User: The target is the copper chaperone PCu(A)C from Phyllobacteriaceae: MKFVPLRLIAAACLALSGLCRPAFASDVECLEGQVFDVAGCVDLDTVMAEDLQLSGAWVRAMQPGQKVAAAYLTILNRGETADRLVGATTLAASRVEMHEMAIENGVMEMRPVEGGIGIGPGDRVEFKPAGLHFMLAGIGETLLAEDEIEMTLDFEKAGTVVVQFPVREPATIKAHRH

The starting design is a 70-residue minibinder: MILKVRQTLNGRLYEAEADVDNPDSGVVRARLLDAEDGTWYDSDDVVYYVDVDDAIEILEAVIMAADEEQ

Co-folded model of the target and the binder:
Amino acid sequence: MKFVPLRLIAAACLALSGLCRPAFASDVECLEGQVFDVAGCVDLDTVMAEDLQLSGAWVRAMQPGQKVAAAYLTILNRGETADRLVGATTLAASRVEMHEMAIENGVMEMRPVEGGIGIGPGDRVEFKPAGLHFMLAGIGETLLAEDEIEMTLDFEKAGTVVVQFPVREPATIKAHRH
Amino acid sequence: MILKVRQTLNGRLYEAEADVDNPDSGVVRARLLDAEDGTWYDSDDVVYYVDVDDAIEILEAVIMAADEEQ
């Protein structure tokens, strides 16, 4: 067993200010928890595919007995050409559907997204609770907080993109106690 | 108050509902609106929700489960 990781010294110095940067004098400074790539500084949980930036991926934890789960992420098209998300797959579920919510006549109506989701130049598309989301159906093993699943997203132009989706509890569970 | 969610799956129109004033009842159920007998499909277990977004997801889940049995 290792008692002391050697990398701790360099990380502590970088947390203070830009003046503590290593001798490598880059034109770009990234904050701790970010890495430099062709798109500049990005968070470690960001996936780049062609001109698309995918971030904030997660799956809502399931309650016992549930057979489906919702999943979310954000897609930013930083390019000059449109793309389209046409579908998704995962080994964690037998199928993945895309749904959106609308309110009609005082009733919340969930509608399947037909024809995929267009992502124009500069567009930001958010999958979020009570909005646009993936629905994972035919889940064999209950998805619990701290699990992680892999989803493959299919784009018309960017192609197939593999993204890791951590499973998280709903934010309000930790606040609700009587 | 009754929270209602509607969804069309495979050409079939479903509605699911839950009593948001009695969340501990564990009754979250769906029905096929076009069915002759109005049969209800209850959730398999007591379903626990903490906010409206969680309840909506659970109602959608019950609809999808009911459609899979068609």

Where does it sit?

Advisor: The structures and binding effects described here are all computed, and none is measured in a laboratory. The binder's first strand pairs with the target strand running from V107 to M110. Its helix lies across target H99, H133 and a nonpolar patch of V68, M101, M108, M110 and M135, while binder D51, D54 and E57 form salt bridges with target R60.

User: Which way does V46P+E57M shift affinity?

Advisor: Neither way; predicted affinity is about unchanged, so the start remains the running best. Binder position 46, in a loop, has no lasting target contact before or after. M57 gives up the salt bridge to target R60 and the hydrogen bond to the A70 backbone, but rests against both residues, which may compensate.

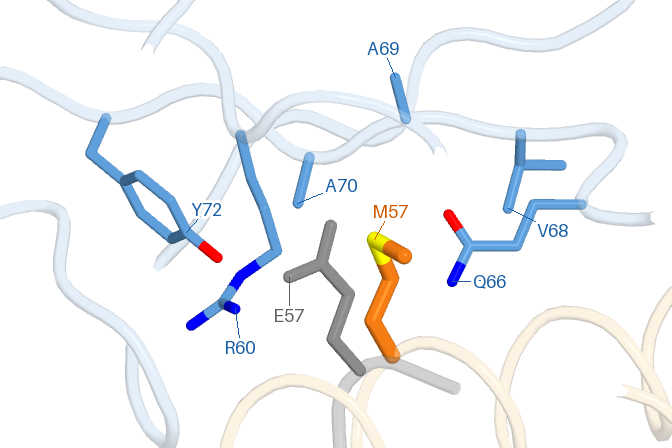
E57M near target R60, A70 and Y72, with the old side chain gray, the new one orange and target residues blue. The close-ups each come from a single predicted structure, whose polar contacts are dashed; a bond that most other predictions lack is treated as absent in the text.

User: Is binding diminished in the L3M+R6Y design?

Advisor: Yes, predicted binding is diminished. In the starting strand, L3 touches target M108, while R6 lies against V107 and pairs with the backbone of M108 and M110. The mutant has no reliable placement, so disturbed strand pairing is only a guess.

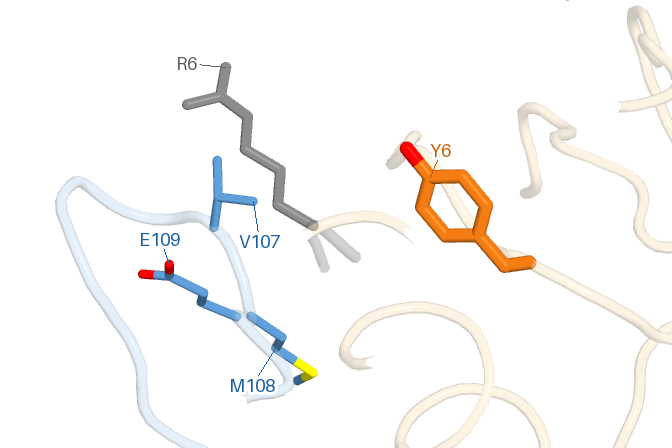
R6Y overlaid on the earlier pose, beside target V107, M108 and E109.

User: True or false: relative to the running best, D54E+E57W would favor binding.

Advisor: False; it is predicted to disfavor binding. Both original acids pair with target R60. Lengthening one and replacing the other with a bulky neutral ring could spoil that arrangement, though the new contacts are uncertain.

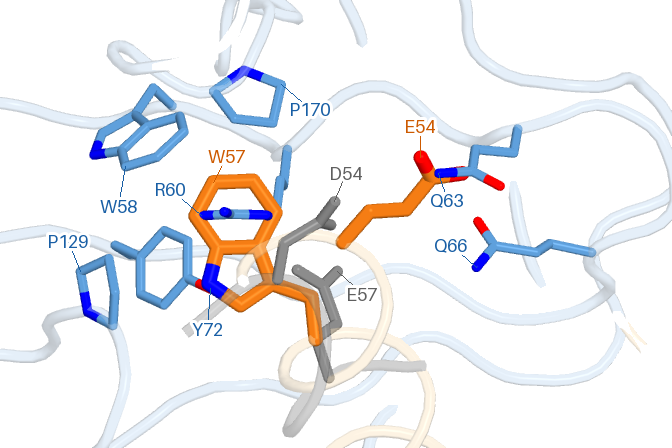
D54E+E57W superimposed on the earlier pose, near target R60, Y72 and P129.

User: Predict how R6Q+T8S shifts affinity.

Advisor: Downward; computed affinity drops. Binder R6 lies along target V107, and T8 only grazes M110 and P112. Shorter side chains may support the strand less well, but there is no dependable pose to confirm it.

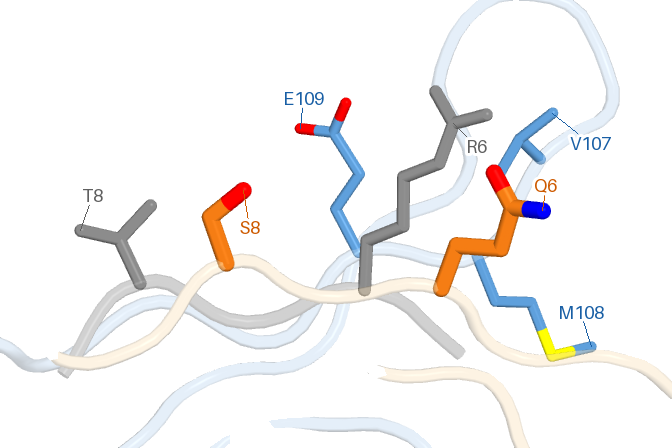
R6Q+T8S beside target V107, M108 and E109.

User: Does Y48L+E57D diminish binding?

Advisor: Yes, modelled binding is weaker. Binder Y48 merely brushes target Q63, whereas E57 reaches both R60 and the A70 backbone. Aspartate keeps the charge but may be too short to do both jobs. The mutant's placement is unresolved, and either mutation could be responsible.

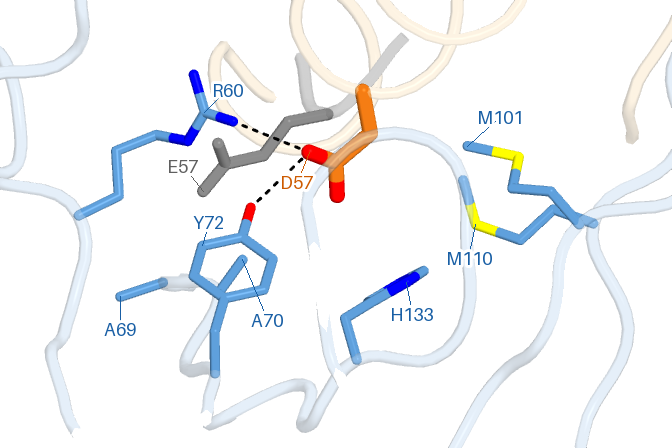
E57D among target R60, A70, Y72 and H133.

User: True or false: D51K+E60F would favor binding.

Advisor: False; binding is expected to weaken. Binder D51 pairs with target R60, which lysine could repel. Binder E60 hydrogen-bonds to target H99 and H133, which a phenylalanine side chain cannot do. Both explanations are inferences, as no trustworthy pose emerges.

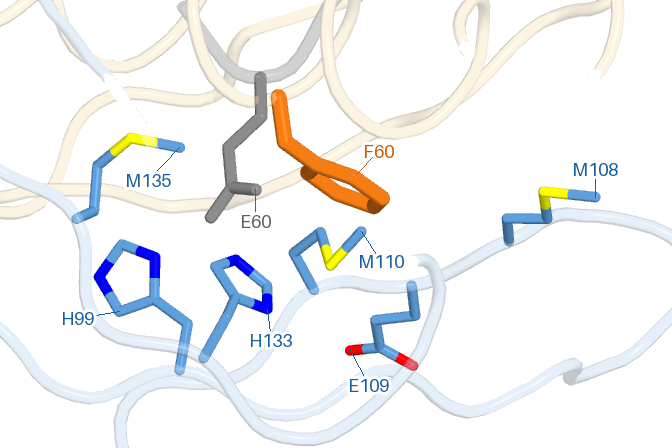
E60F laid onto the earlier pose, near target H99, M110, H133 and M135.

User: In which direction does Y48D+D51N move affinity?

Advisor: Downward; predicted affinity falls. Asparagine removes the charge behind binder D51's salt bridge to target R60, and aspartate replaces the ring that skims Q63. Losing the bridge may matter, but the mutant cannot be placed with confidence.

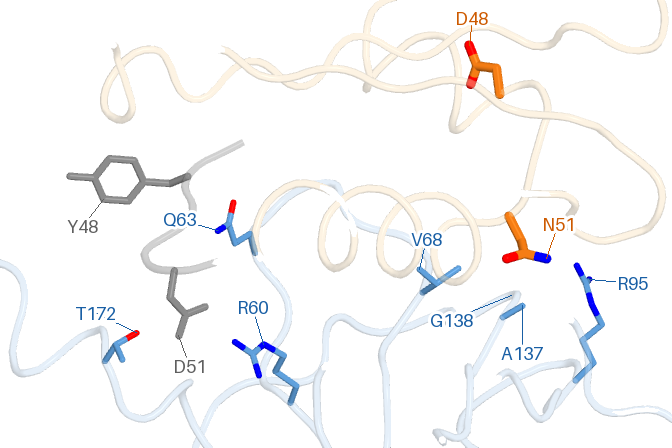
Y48D+D51N overlaid on the earlier pose, with target R60 and Q63.

User: Is binding diminished with Q7V+M64I?

Advisor: Yes, the prediction is weaker binding. Valine cannot keep binder Q7's hydrogen bond to target H99, and branched isoleucine may fit V68 and M135 less well than flexible M64 does. Without a settled pose, the cause stays open.

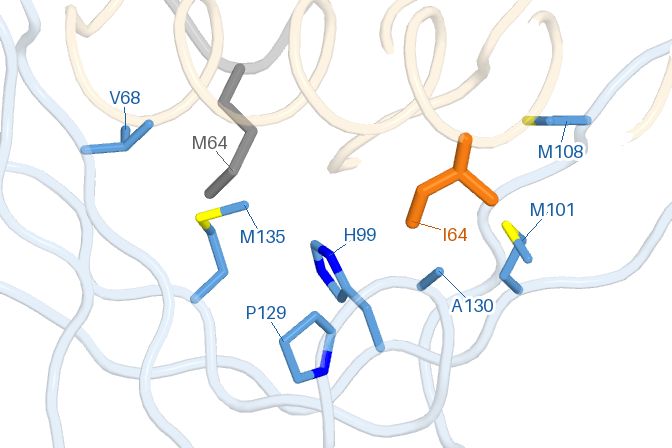
M64I placed on the earlier pose, near target V68, H99 and M135.

User: True or false: I58Q+M64F would favor binding.

Advisor: True; predicted binding improves greatly, and this becomes the running best. F64 keeps methionine's contacts with target V68 and M135 and adds H99, suggesting that a broad ring suits this patch. Position 58 moves from target Q66 to R60.

The whole binder also shifts. Its Y48 gains a backbone hydrogen bond with target R60, and D53 and E57 reach A130, while E57 loses its salt bridge. Neither mutation can take the credit alone.

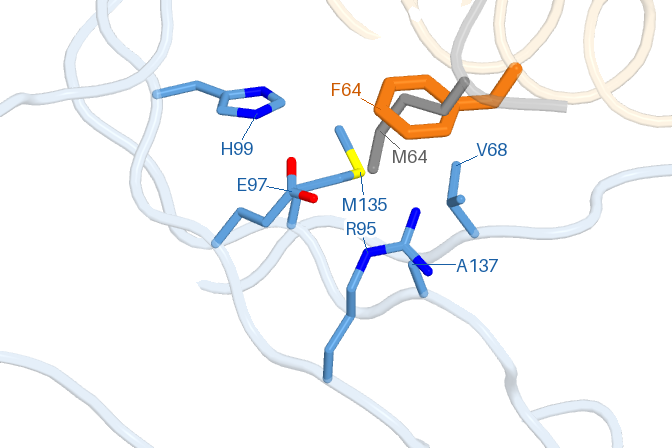
M64F among target V68, E97, H99 and M135.

User: With I58Q+M64F carried forward, which way does E57M+A65E shift affinity?

Advisor: Sharply downward, by prediction. Binder E57 hydrogen-bonds to target Y72, H133 and the A130 backbone, whereas M57 settles against V68, A69, A70 and M135. E65 presses on target K67, which alanine only grazes. The binder moves and loses the Y48 backbone bond to R60, so the larger residue at 65 may be displacing the helix.

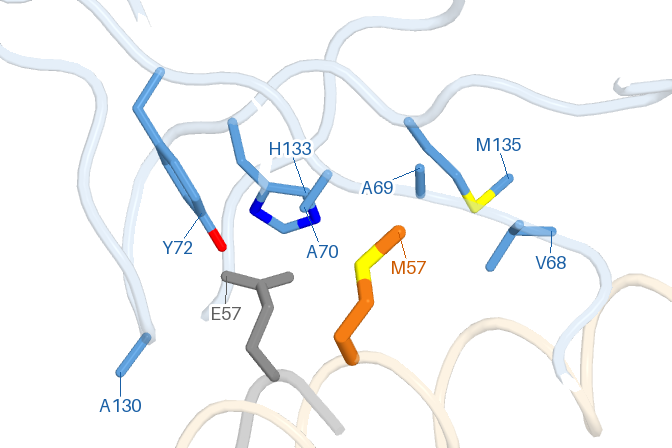
E57M with target V68, A69, A70 and M135.

User: Is binding diminished in the K4R+E57M design?

Advisor: No; predicted binding is enhanced, making this the running best. R4, like lysine, touches target V107 and pairs with the M108 backbone. M57 trades glutamate's hydrogen bonds for packing against P129 and H133. Binder V5 now meets target M110, and Q7 and Y48 gain hydrogen bonds to H99 and R60, respectively.

E57M thus appears in unchanged, worse and better designs. Its value may depend on context, or its partner mutations may drive the outcomes.

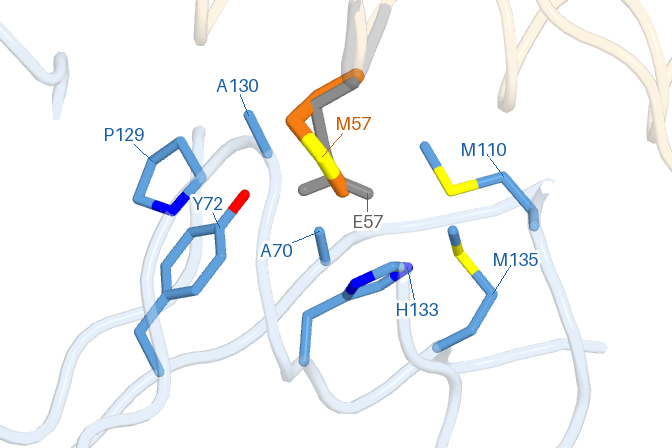
E57M with target Y72, P129, A130 and H133.

User: True or false: with K4R+E57M also kept, V47I+A65G would favor binding.

Advisor: False; computed binding is about the same, and the running best stands. Both positions are peripheral before and after, with 47 skimming target Q63 and 65 skimming K67. Binder Q58 gains a hydrogen bond to target R60, perhaps offsetting those lost by binder Y48 and E60.

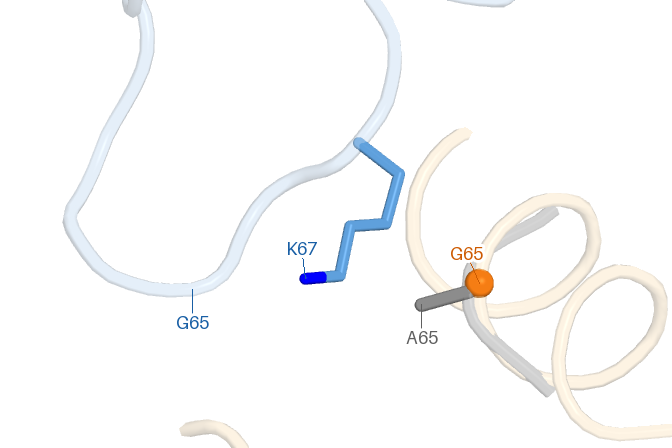
A65G beside target G65 and K67.

User: Predict the shift in affinity for L3N+I56L.

Advisor: Downward; expected affinity drops steeply. Binder L3 hardly contacts target M108, but I56 nestles among M101, M108 and A130. Leucine's different branching may fit poorly, or asparagine may destabilize the strand. There is no reliable pose to distinguish these.

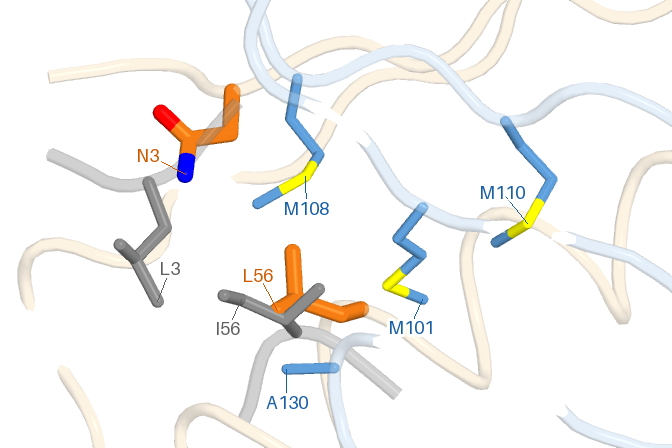
L3N+I56L near target M101, M108, M110 and A130.

User: Does R4E+V5E diminish binding?

Advisor: Yes, predicted binding is greatly diminished. Binder R4 and V5 lie against target V107 and M110 in the paired strands. Adjacent negative charges plausibly suit these nonpolar partners badly, although the mutant's position is uncertain.

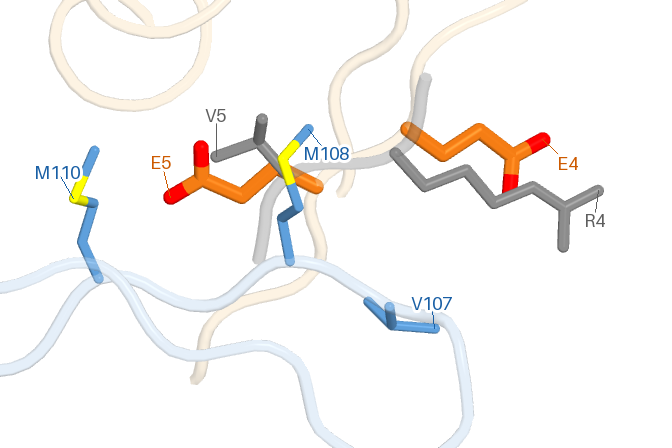
R4E+V5E beside target V107, M108 and M110.

User: True or false: R6L+E60G would favor binding.

Advisor: False; it is predicted to disfavor binding strongly. L6 keeps the backbone pairing with target M108 but loses R6's contacts with V107 and M110. G60 forfeits the hydrogen bonds to target H99 and H133 and scarcely reaches M110 and M135. The binder shifts, and glycine may also loosen its helix.

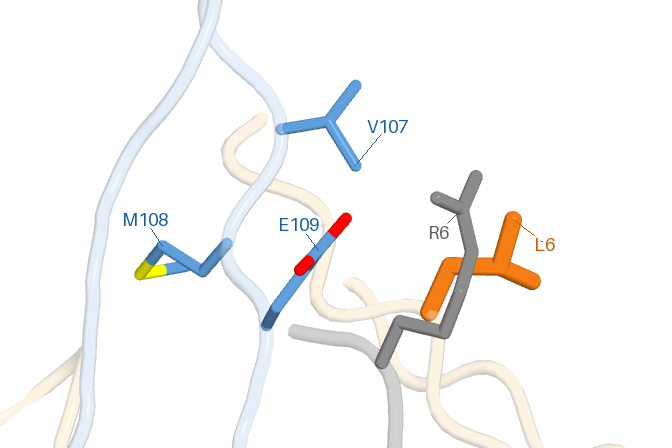
R6L beside target V107, M108 and E109.

User: Which way does D53E+E68D move affinity?

Advisor: Downward; modelled affinity falls a long way. Binder D53 fits against target P129 and A130, while the longer E53 leaves A130 and pairs with R60. Binder position 68 swaps contact with target K67 for a salt bridge to R95. The pose shifts and Y48 loses its hold on R60, which may cost more than the new salt bridges supply.

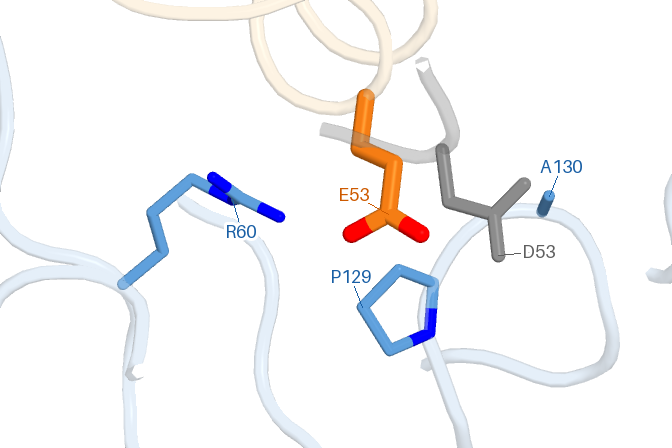
D53E near target R60, P129 and A130.

User: Which design is best overall?

Advisor: The one carrying K4R+E57M+I58Q+M64F, which has a confidently modelled interface and is predicted to bind far better than the start: MILRVRQTLNGRLYEAEADVDNPDSGVVRARLLDAEDGTWYDSDDVVYYVDVDDAIMQLEAVIFAADEEQ

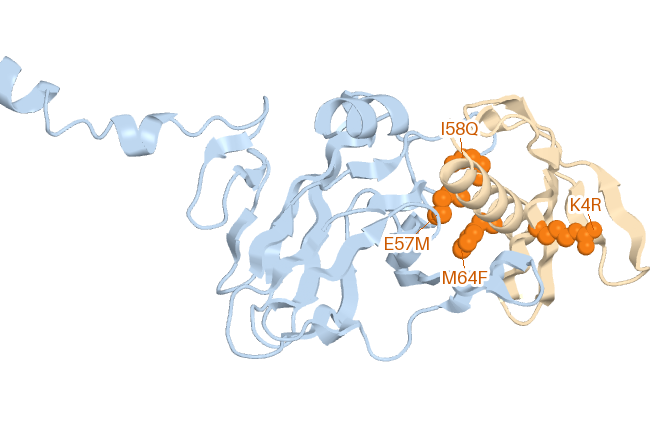
The whole final complex, with the target pale blue, the binder pale orange and the side chains of K4R+E57M+I58Q+M64F as orange spheres.

User: What does this target want from a binder?

Advisor: The predictions favor a paired strand alongside a closely fitted helix. In the strand, binder R4 and R6 pair with the target backbone at M108 and M110 and lay long side chains over V107. Nonpolar V5 meets M110, and polar Q7 hydrogen-bonds to H99.

In the helix, they favor an aromatic ring at 64 against target V68, H99 and M135, isoleucine at 56 against M101 and M108, and glutamate at 60 to bond with H99 and H133. Short D53 and, in this setting, M57 cover target P129. Target R60 is held by binder Y48, acidic D54 and polar Q58, the last also bonding to Q63 and Q66.

Because the mutations come in pairs, these individual preferences are inferred. The predictions argue against acids at binder positions 4 and 5, replacing R6, or removing the hydrogen-bonding side chain at 60. They also counsel caution with glutamate at 65 and with seemingly mild swaps such as I56L and D53E, since keeping a residue's size or charge need not keep its fit.